# Side-chain swaps in a minibinder against a DUF4188 domain-containing protein

The binder covered a mostly hydrophobic surface of its target, a DUF4188 domain-containing protein. A helix and its preceding loop offered leucine, valine and tryptophan side chains, neighbouring strands and another loop extended the patch, and arginines added positive charge.

Target sequence: MAKIEAGRFAGTMEGEFVVFVIGMRINNLLAVNKWLPVSRAMPRMLQELFRQPELGLLHAELFMNLADRNVMTLQYWRSYYQLHAYAHARDKEHLPAWAAFNKAARGNTAVGVYHESYLQKPGSYETVYVNMPQFGLAKAGAMVPAVGSMKDAAERLRASGVAPGGS

Starting design, 63 residues: FLERIKRIIKALSGGDPEVQKLGMRLYAISRKNGFDDEDTEESVRIAALFYHAERVADKALNN

The two are predicted to dock like this:
Amino acid sequence: MAKIEAGRFAGTMEGEFVVFVIGMRINNLLAVNKWLPVSRAMPRMLQELFRQPELGLLHAELFMNLADRNVMTLQYWRSYYQLHAYAHARDKEHLPAWAAFNKAARGNTAVGVYHESYLQKPGSYETVYVNMPQFGLAKAGAMVPAVGSMKDAAERLRASGVAPGGS
Amino acid sequence: FLERIKRIIKALSGGDPEVQKLGMRLYAISRKNGFDDEDTEESVRIAALFYHAERVADKALNN
């Protein structure tokens, strides 16, 4: 199904963005009433965000560590402001994702929840993809061949997020 | 519906009787909590999937 891009590539995104990791761990598989509502909230949230790109989500990747009962998404956001606004939305169509996660963890250990936010700016990252489909940052922003200045990790780091040419 | 659940558990268990037992426990718990058929199937599928993978990984690490 996925198209494999043969060769070596890097991902680029102009300006600032946020890498957001959010997930859950099912600590007690028998506590279905605790973990099932949490597991259903994430797909609804992502569907809303994909349908309304003005909310700030650029792209998301889903990961599962099956042996450790952990479901995680790696998300790319245009800004921390938008991420924060969505996480604290009180509207019904935004269903408060943080409230749902925190409620599920309150007073018991049946479900774990976590998140990490990493604010990125030009010069703060480098990426490489070999024989991958367009993925991660290369899909949230753009994918370019890792040639010339992009062959070396230090050069990719220095070049990250810089607009080509001067404006 | 119960026969559908049994087929799902069998398919995800890899023949592991402990995964099959867990799957049937999840079915019973889901029905006791009043979950409809869709939520019940989802809970069983998720639980069996994770537990089977955990048991496979544990065997690999304990060899």

The binder's second helix lay against target L30 and V32, and the following loop placed F35 on the target helix. Its third helix spanned the site from target R40 to R69. All structures and outcomes here were computed, and none was checked by experiment. Each variant was compared with its parent, the best design up to that point.

## 1. L26V

With L26V, predicted binding was much stronger, and this variant became the parent. In the second helix, leucine had rested against target L30 and V32, whereas valine only grazed them and L29. Binder L22 gained contact with target L29 and L30, while binder S43 lost target V32. A side chain branched close to the backbone may fit this spot better.

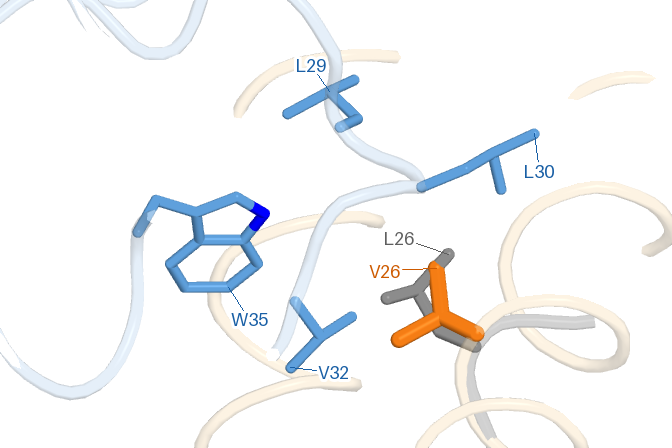
L26V beside target L29, L30, V32 and W35, with the old side chain gray, the new one orange and target residues blue. In every panel, a dashed line is a polar contact in that particular model; the description keeps to bonds found in a majority of the models.

## 2. D39E+F50Q

The third-helix pair D39E+F50Q sharply reduced predicted binding. Binder E39 formed salt bridges with target R40 and R44 but lost L36. Binder Q50 hydrogen-bonded to the target L66 backbone, giving up the phenylalanine's contacts with target I26, M64 and V71, and the binder shifted. Lost hydrophobic contact was a plausible cause, although the swaps were not separated.

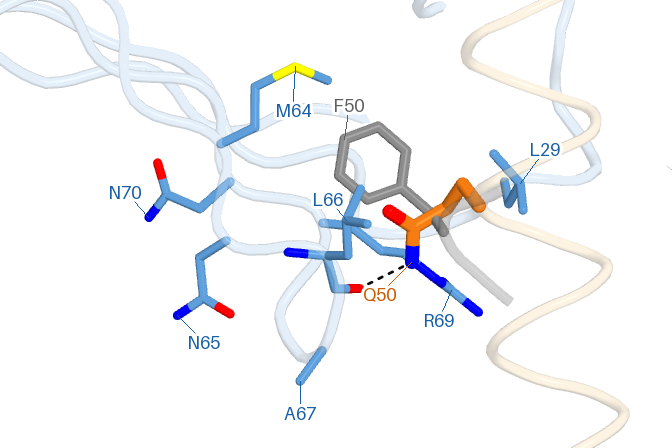
F50Q with nearby target residues, including M64, L66 and R69.

## 3. S30Y

Computed binding went far down with S30Y. The small second-helix serine had just brushed target V32, and with tyrosine the binder could not be placed reliably. There may have been no room for a ring.

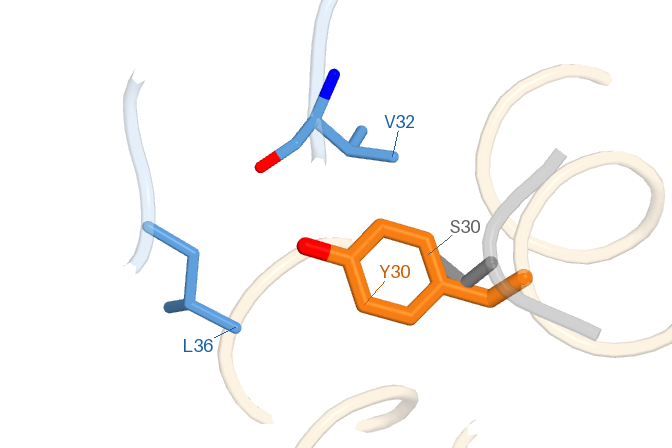
S30Y with target V32 and L36.

## 4. L49F

L49F made predicted binding much weaker. Both leucine and phenylalanine lay against target L66 from the third helix, so the contacts did not explain the drop.

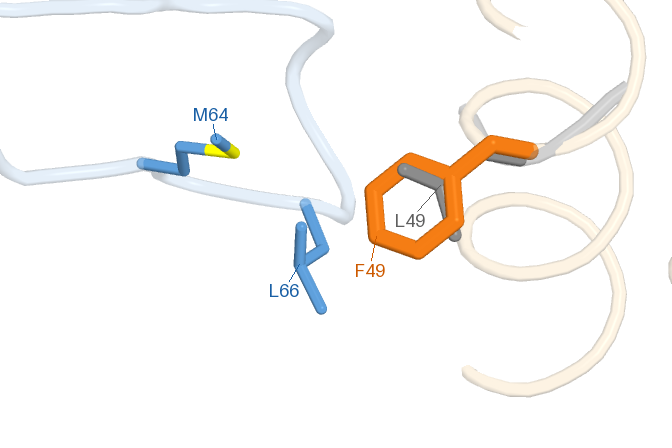
L49F next to target M64 and L66.

## 5. V26I

V26I left predicted binding about unchanged, and the parent kept valine. Isoleucine made fuller contact with target L30 and V32, while binder L22 lost target L29 and L30. Those L22 contacts therefore seemed dispensable. The beta-branched shape shared by valine and isoleucine may explain their advantage over leucine.

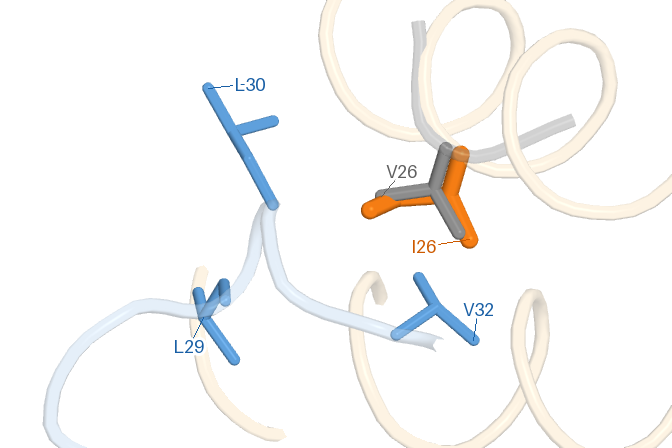
V26I with target L29, L30 and V32.

## 6. F35S

Predicted binding was greatly reduced by F35S. The loop phenylalanine had covered target V32, N33 and L36, but serine made no lasting contact. It was probably too short and polar for this largely hydrophobic helix face.

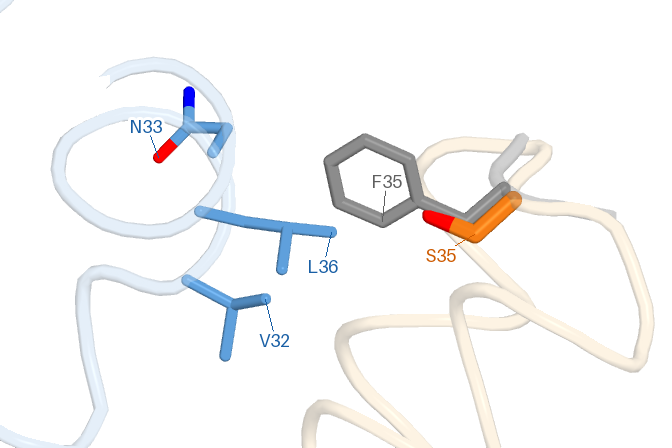
F35S alongside target V32, N33 and L36.

## 7. I29E

After I29E, computed binding stayed about level, and the swap was not kept. The second-helix isoleucine had leaned on target L30 and V32, which glutamate only skimmed. The position apparently did not require a hydrophobic residue.

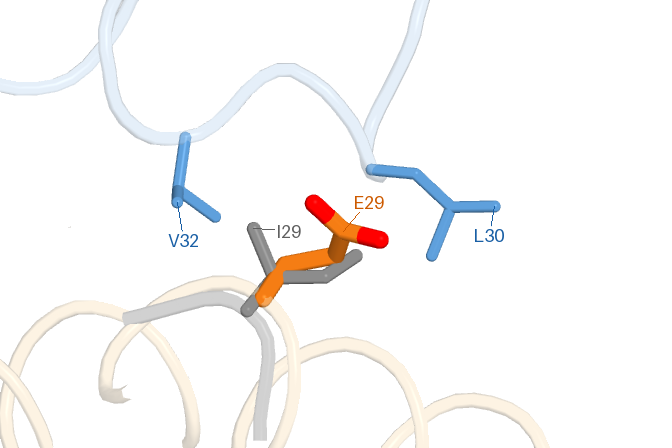
I29E near target L30 and V32.

## 8. F35D+F50E

F35D+F50E gave much weaker predicted binding. Binder F35 had covered the target helix, and binder F50 had sat among target I26, M64, L66, R69 and V71. With both made acidic, no reliable bound arrangement emerged, plausibly because burying charge against nonpolar surface is costly.

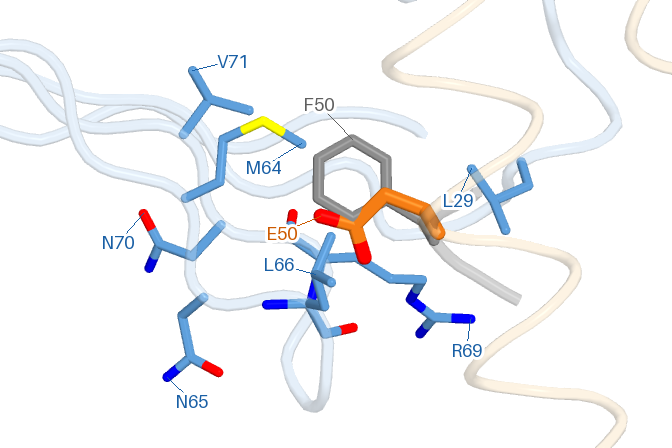
F50E with target residues including M64, L66, R69 and V71.

## 9. N33V+L49I

Computed binding went down steeply for N33V+L49I. The binder's N33, in the second helix, had lightly touched the target's N33; valine instead made a backbone hydrogen bond with target R40. Binder I49 retained the contact with target L66. The binder shifted, pulling its R25 and I29 off target L30 and its F35 off target V32. Neither swap could be blamed alone.

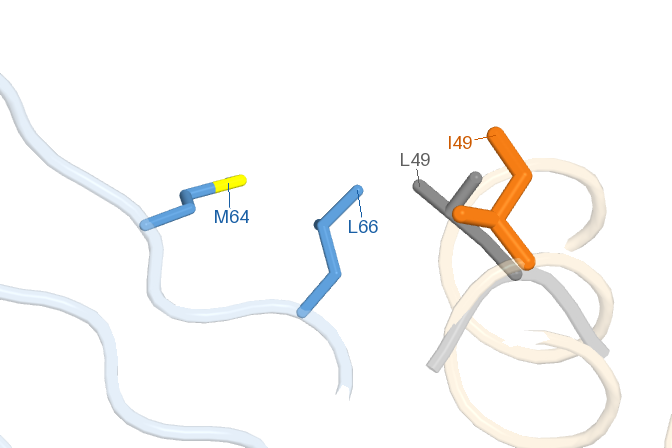
L49I with target M64 and L66.

## 10. E38W

E38W reduced predicted binding. The third-helix glutamate had only marginal contact with target R40, and tryptophan found no consistent partner. Losing a negative charge near the arginine may have mattered, but the contacts offered little evidence.

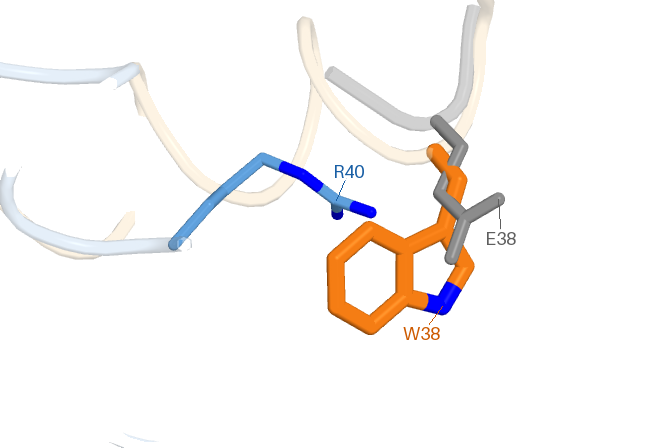
E38W and target R40.

## 11. D39A

Predicted binding improved with D39A, which joined L26V in the parent. Aspartate had contacted target L36 and formed a salt bridge with target R40, while alanine scarcely reached either. Binder E42 gained contact with that arginine. Exposed salt bridges often contribute little, and E42 may have been the better-placed partner.

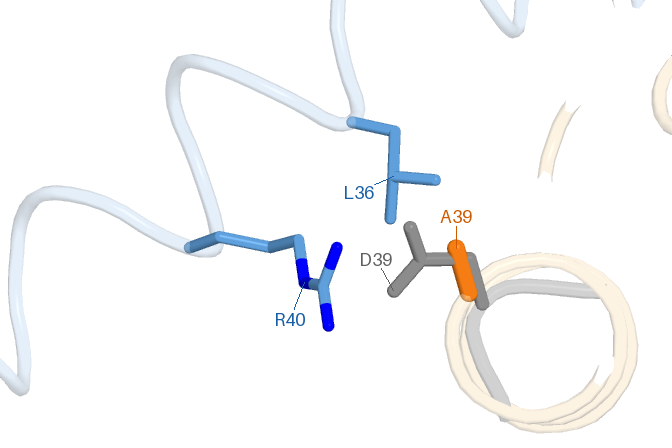
D39A beside target L36 and R40.

## 12. I29K+N33V

Computed binding went up with I29K+N33V, and both swaps were carried forward. Binder K29 traded isoleucine's packing against target L30 and V32 for a hydrogen bond to the L30 backbone, while binder V33 maintained contact with target N33. Binder S43 exchanged target L36 for V32, and binder A47 reached target L29. Lysine's amine suits an exposed backbone carbonyl, but the gain could be credited only to the pair.

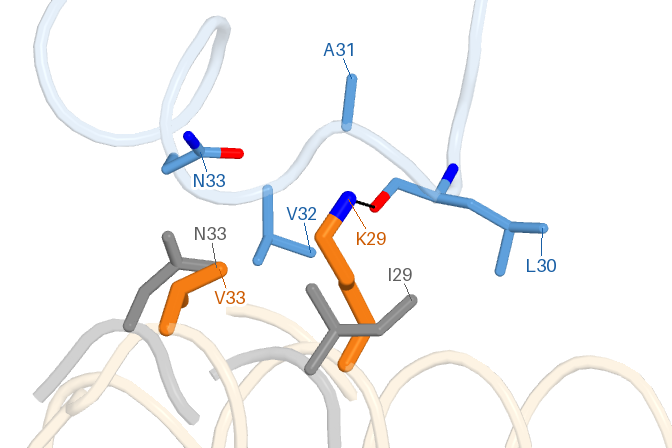
I29K+N33V with target L30, A31, V32 and N33.

## 13. E54W

E54W left predicted binding far weaker. Tryptophan preserved this third-helix position's contact with target A67 but lost the salt bridge to target R69, suggesting that the charge pair mattered.

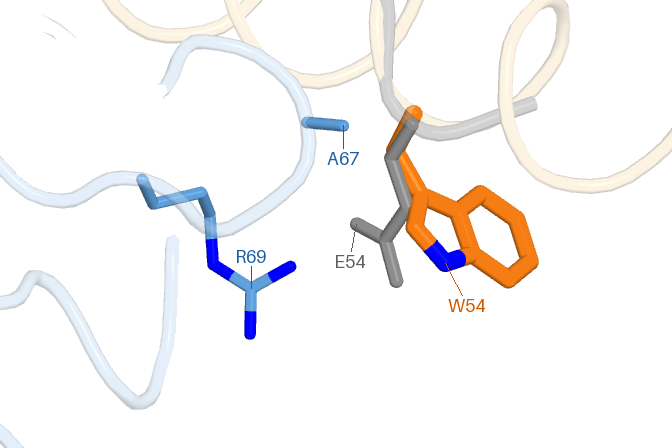
E54W near target A67 and R69.

## 14. E42L

With E42L, computed binding went down. Leucine still met target L36 and R40 but could not form glutamate's salt bridge to the arginine. Binder K29 also lost its hydrogen bond to target L30. Either loss may have contributed.

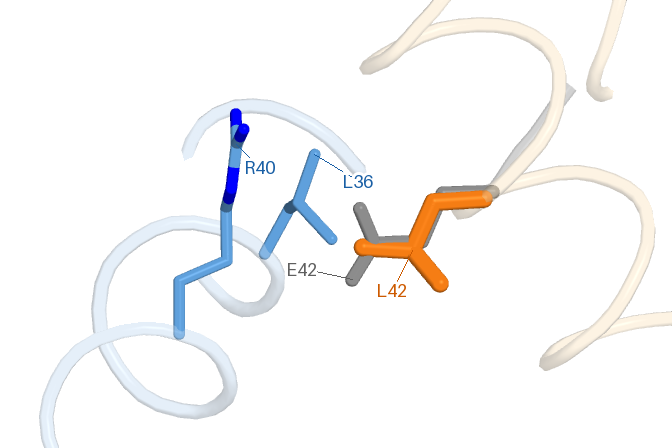
E42L with target L36 and R40.

## 15. E54F

Predicted binding was sharply reduced by E54F. Like tryptophan, phenylalanine touched target A67 without pairing with target R69, and here binder K29 lost its hydrogen bond too. The missing salt bridge, common to both aromatic swaps, was the likelier cause.

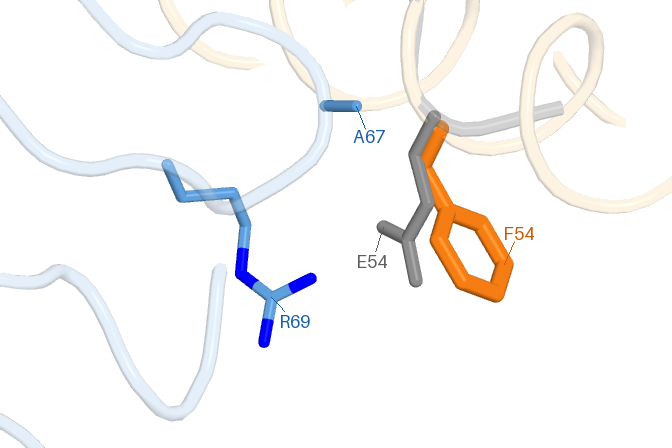
E54F alongside target A67 and R69.

## 16. A47I

A47I weakened predicted binding. In the third helix, isoleucine kept alanine's contact with target L29 and added target W35, but binder S43 lost its own contact with W35. The extra bulk may have kept the helix from settling closely.

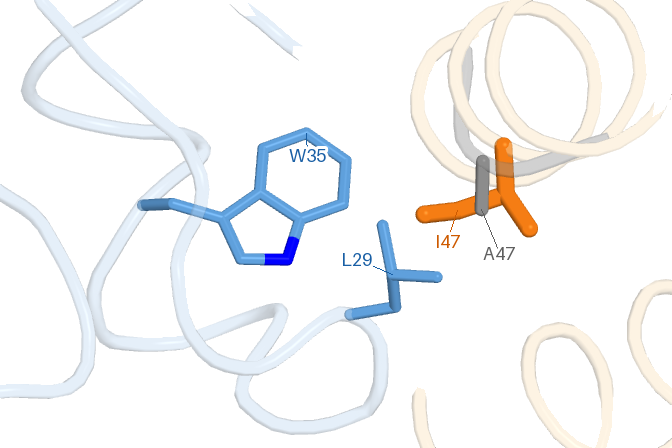
A47I with target L29 and W35.

## 17. E42Y+A53E

For E42Y+A53E, computed binding went down. Binder Y42 kept target L36 but lost both packing and the salt bridge with target R40. Binder E53 remained against target L66, putting a charge where alanine had met nonpolar surface. Either change could have been unfavorable.

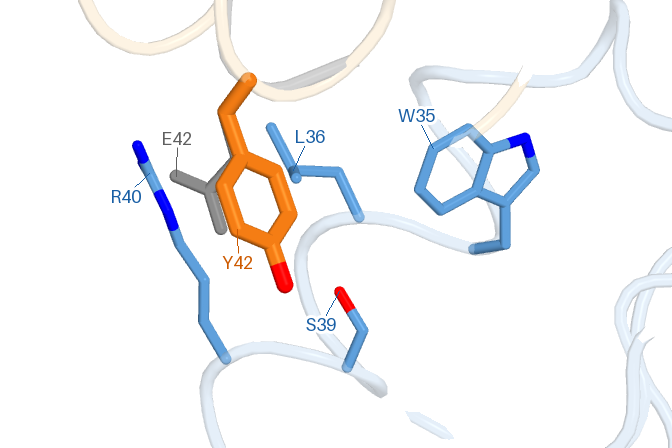
E42Y with target W35, L36, S39 and R40.

## 18. F35L+E42W

Predicted binding was much weaker with F35L+E42W. Binder L35 held target L36 but no longer reached target V32 or N33. Binder W42 lay against target L36 and R40 without a salt bridge. Both losses echoed earlier variants, though their shares could not be separated.

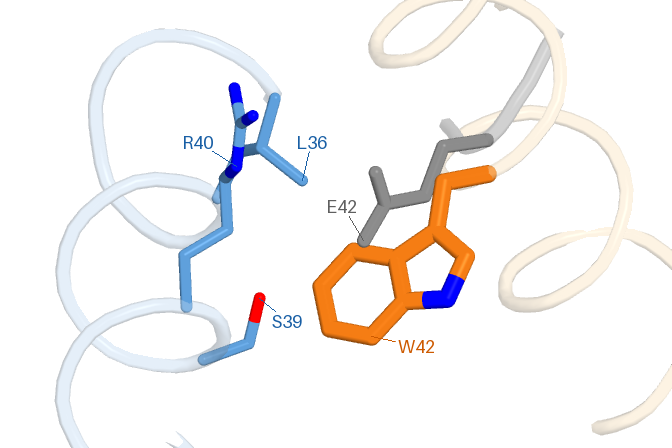
E42W beside target L36, S39 and R40.

## The resulting design and the target's preferences

The best design was variant 12, carrying L26V+I29K+N33V+D39A. Its predicted binding was far stronger than that of the starting design, and its interface was modelled with confidence.

Final sequence: FLERIKRIIKALSGGDPEVQKLGMRVYAKSRKVGFDDEATEESVRIAALFYHAERVADKALNN

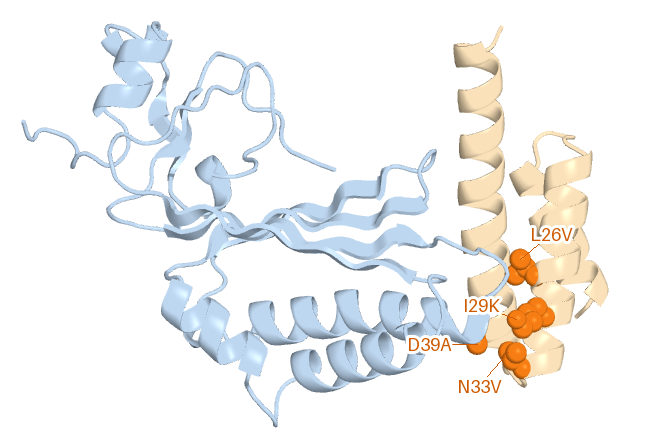
The whole final complex, with the target pale blue, the binder pale orange and side chains that differ from the start as orange spheres.

The predictions favored a hydrophobic interface flanked by acidic residues. Binder F35 covered target V32, N33 and L36, and binder F50 sat against target I26, L66, R69 and V71, although F50 was only ever changed alongside another residue. Binder L49 suited target L66, while binder I46 and Y51, never varied, met target W35 and L29 respectively. Glutamates at binder positions 42 and 54 paired with target R40 and R69.

Elsewhere on the binder, the predictions favored valine or isoleucine at 26, alanine at 39, and K29 together with V33. They argued against added bulk at 30, 38, 47 and 49, against smaller or polar replacements for the interface phenylalanines, and against trading either salt-bridging glutamate for a hydrophobic side chain.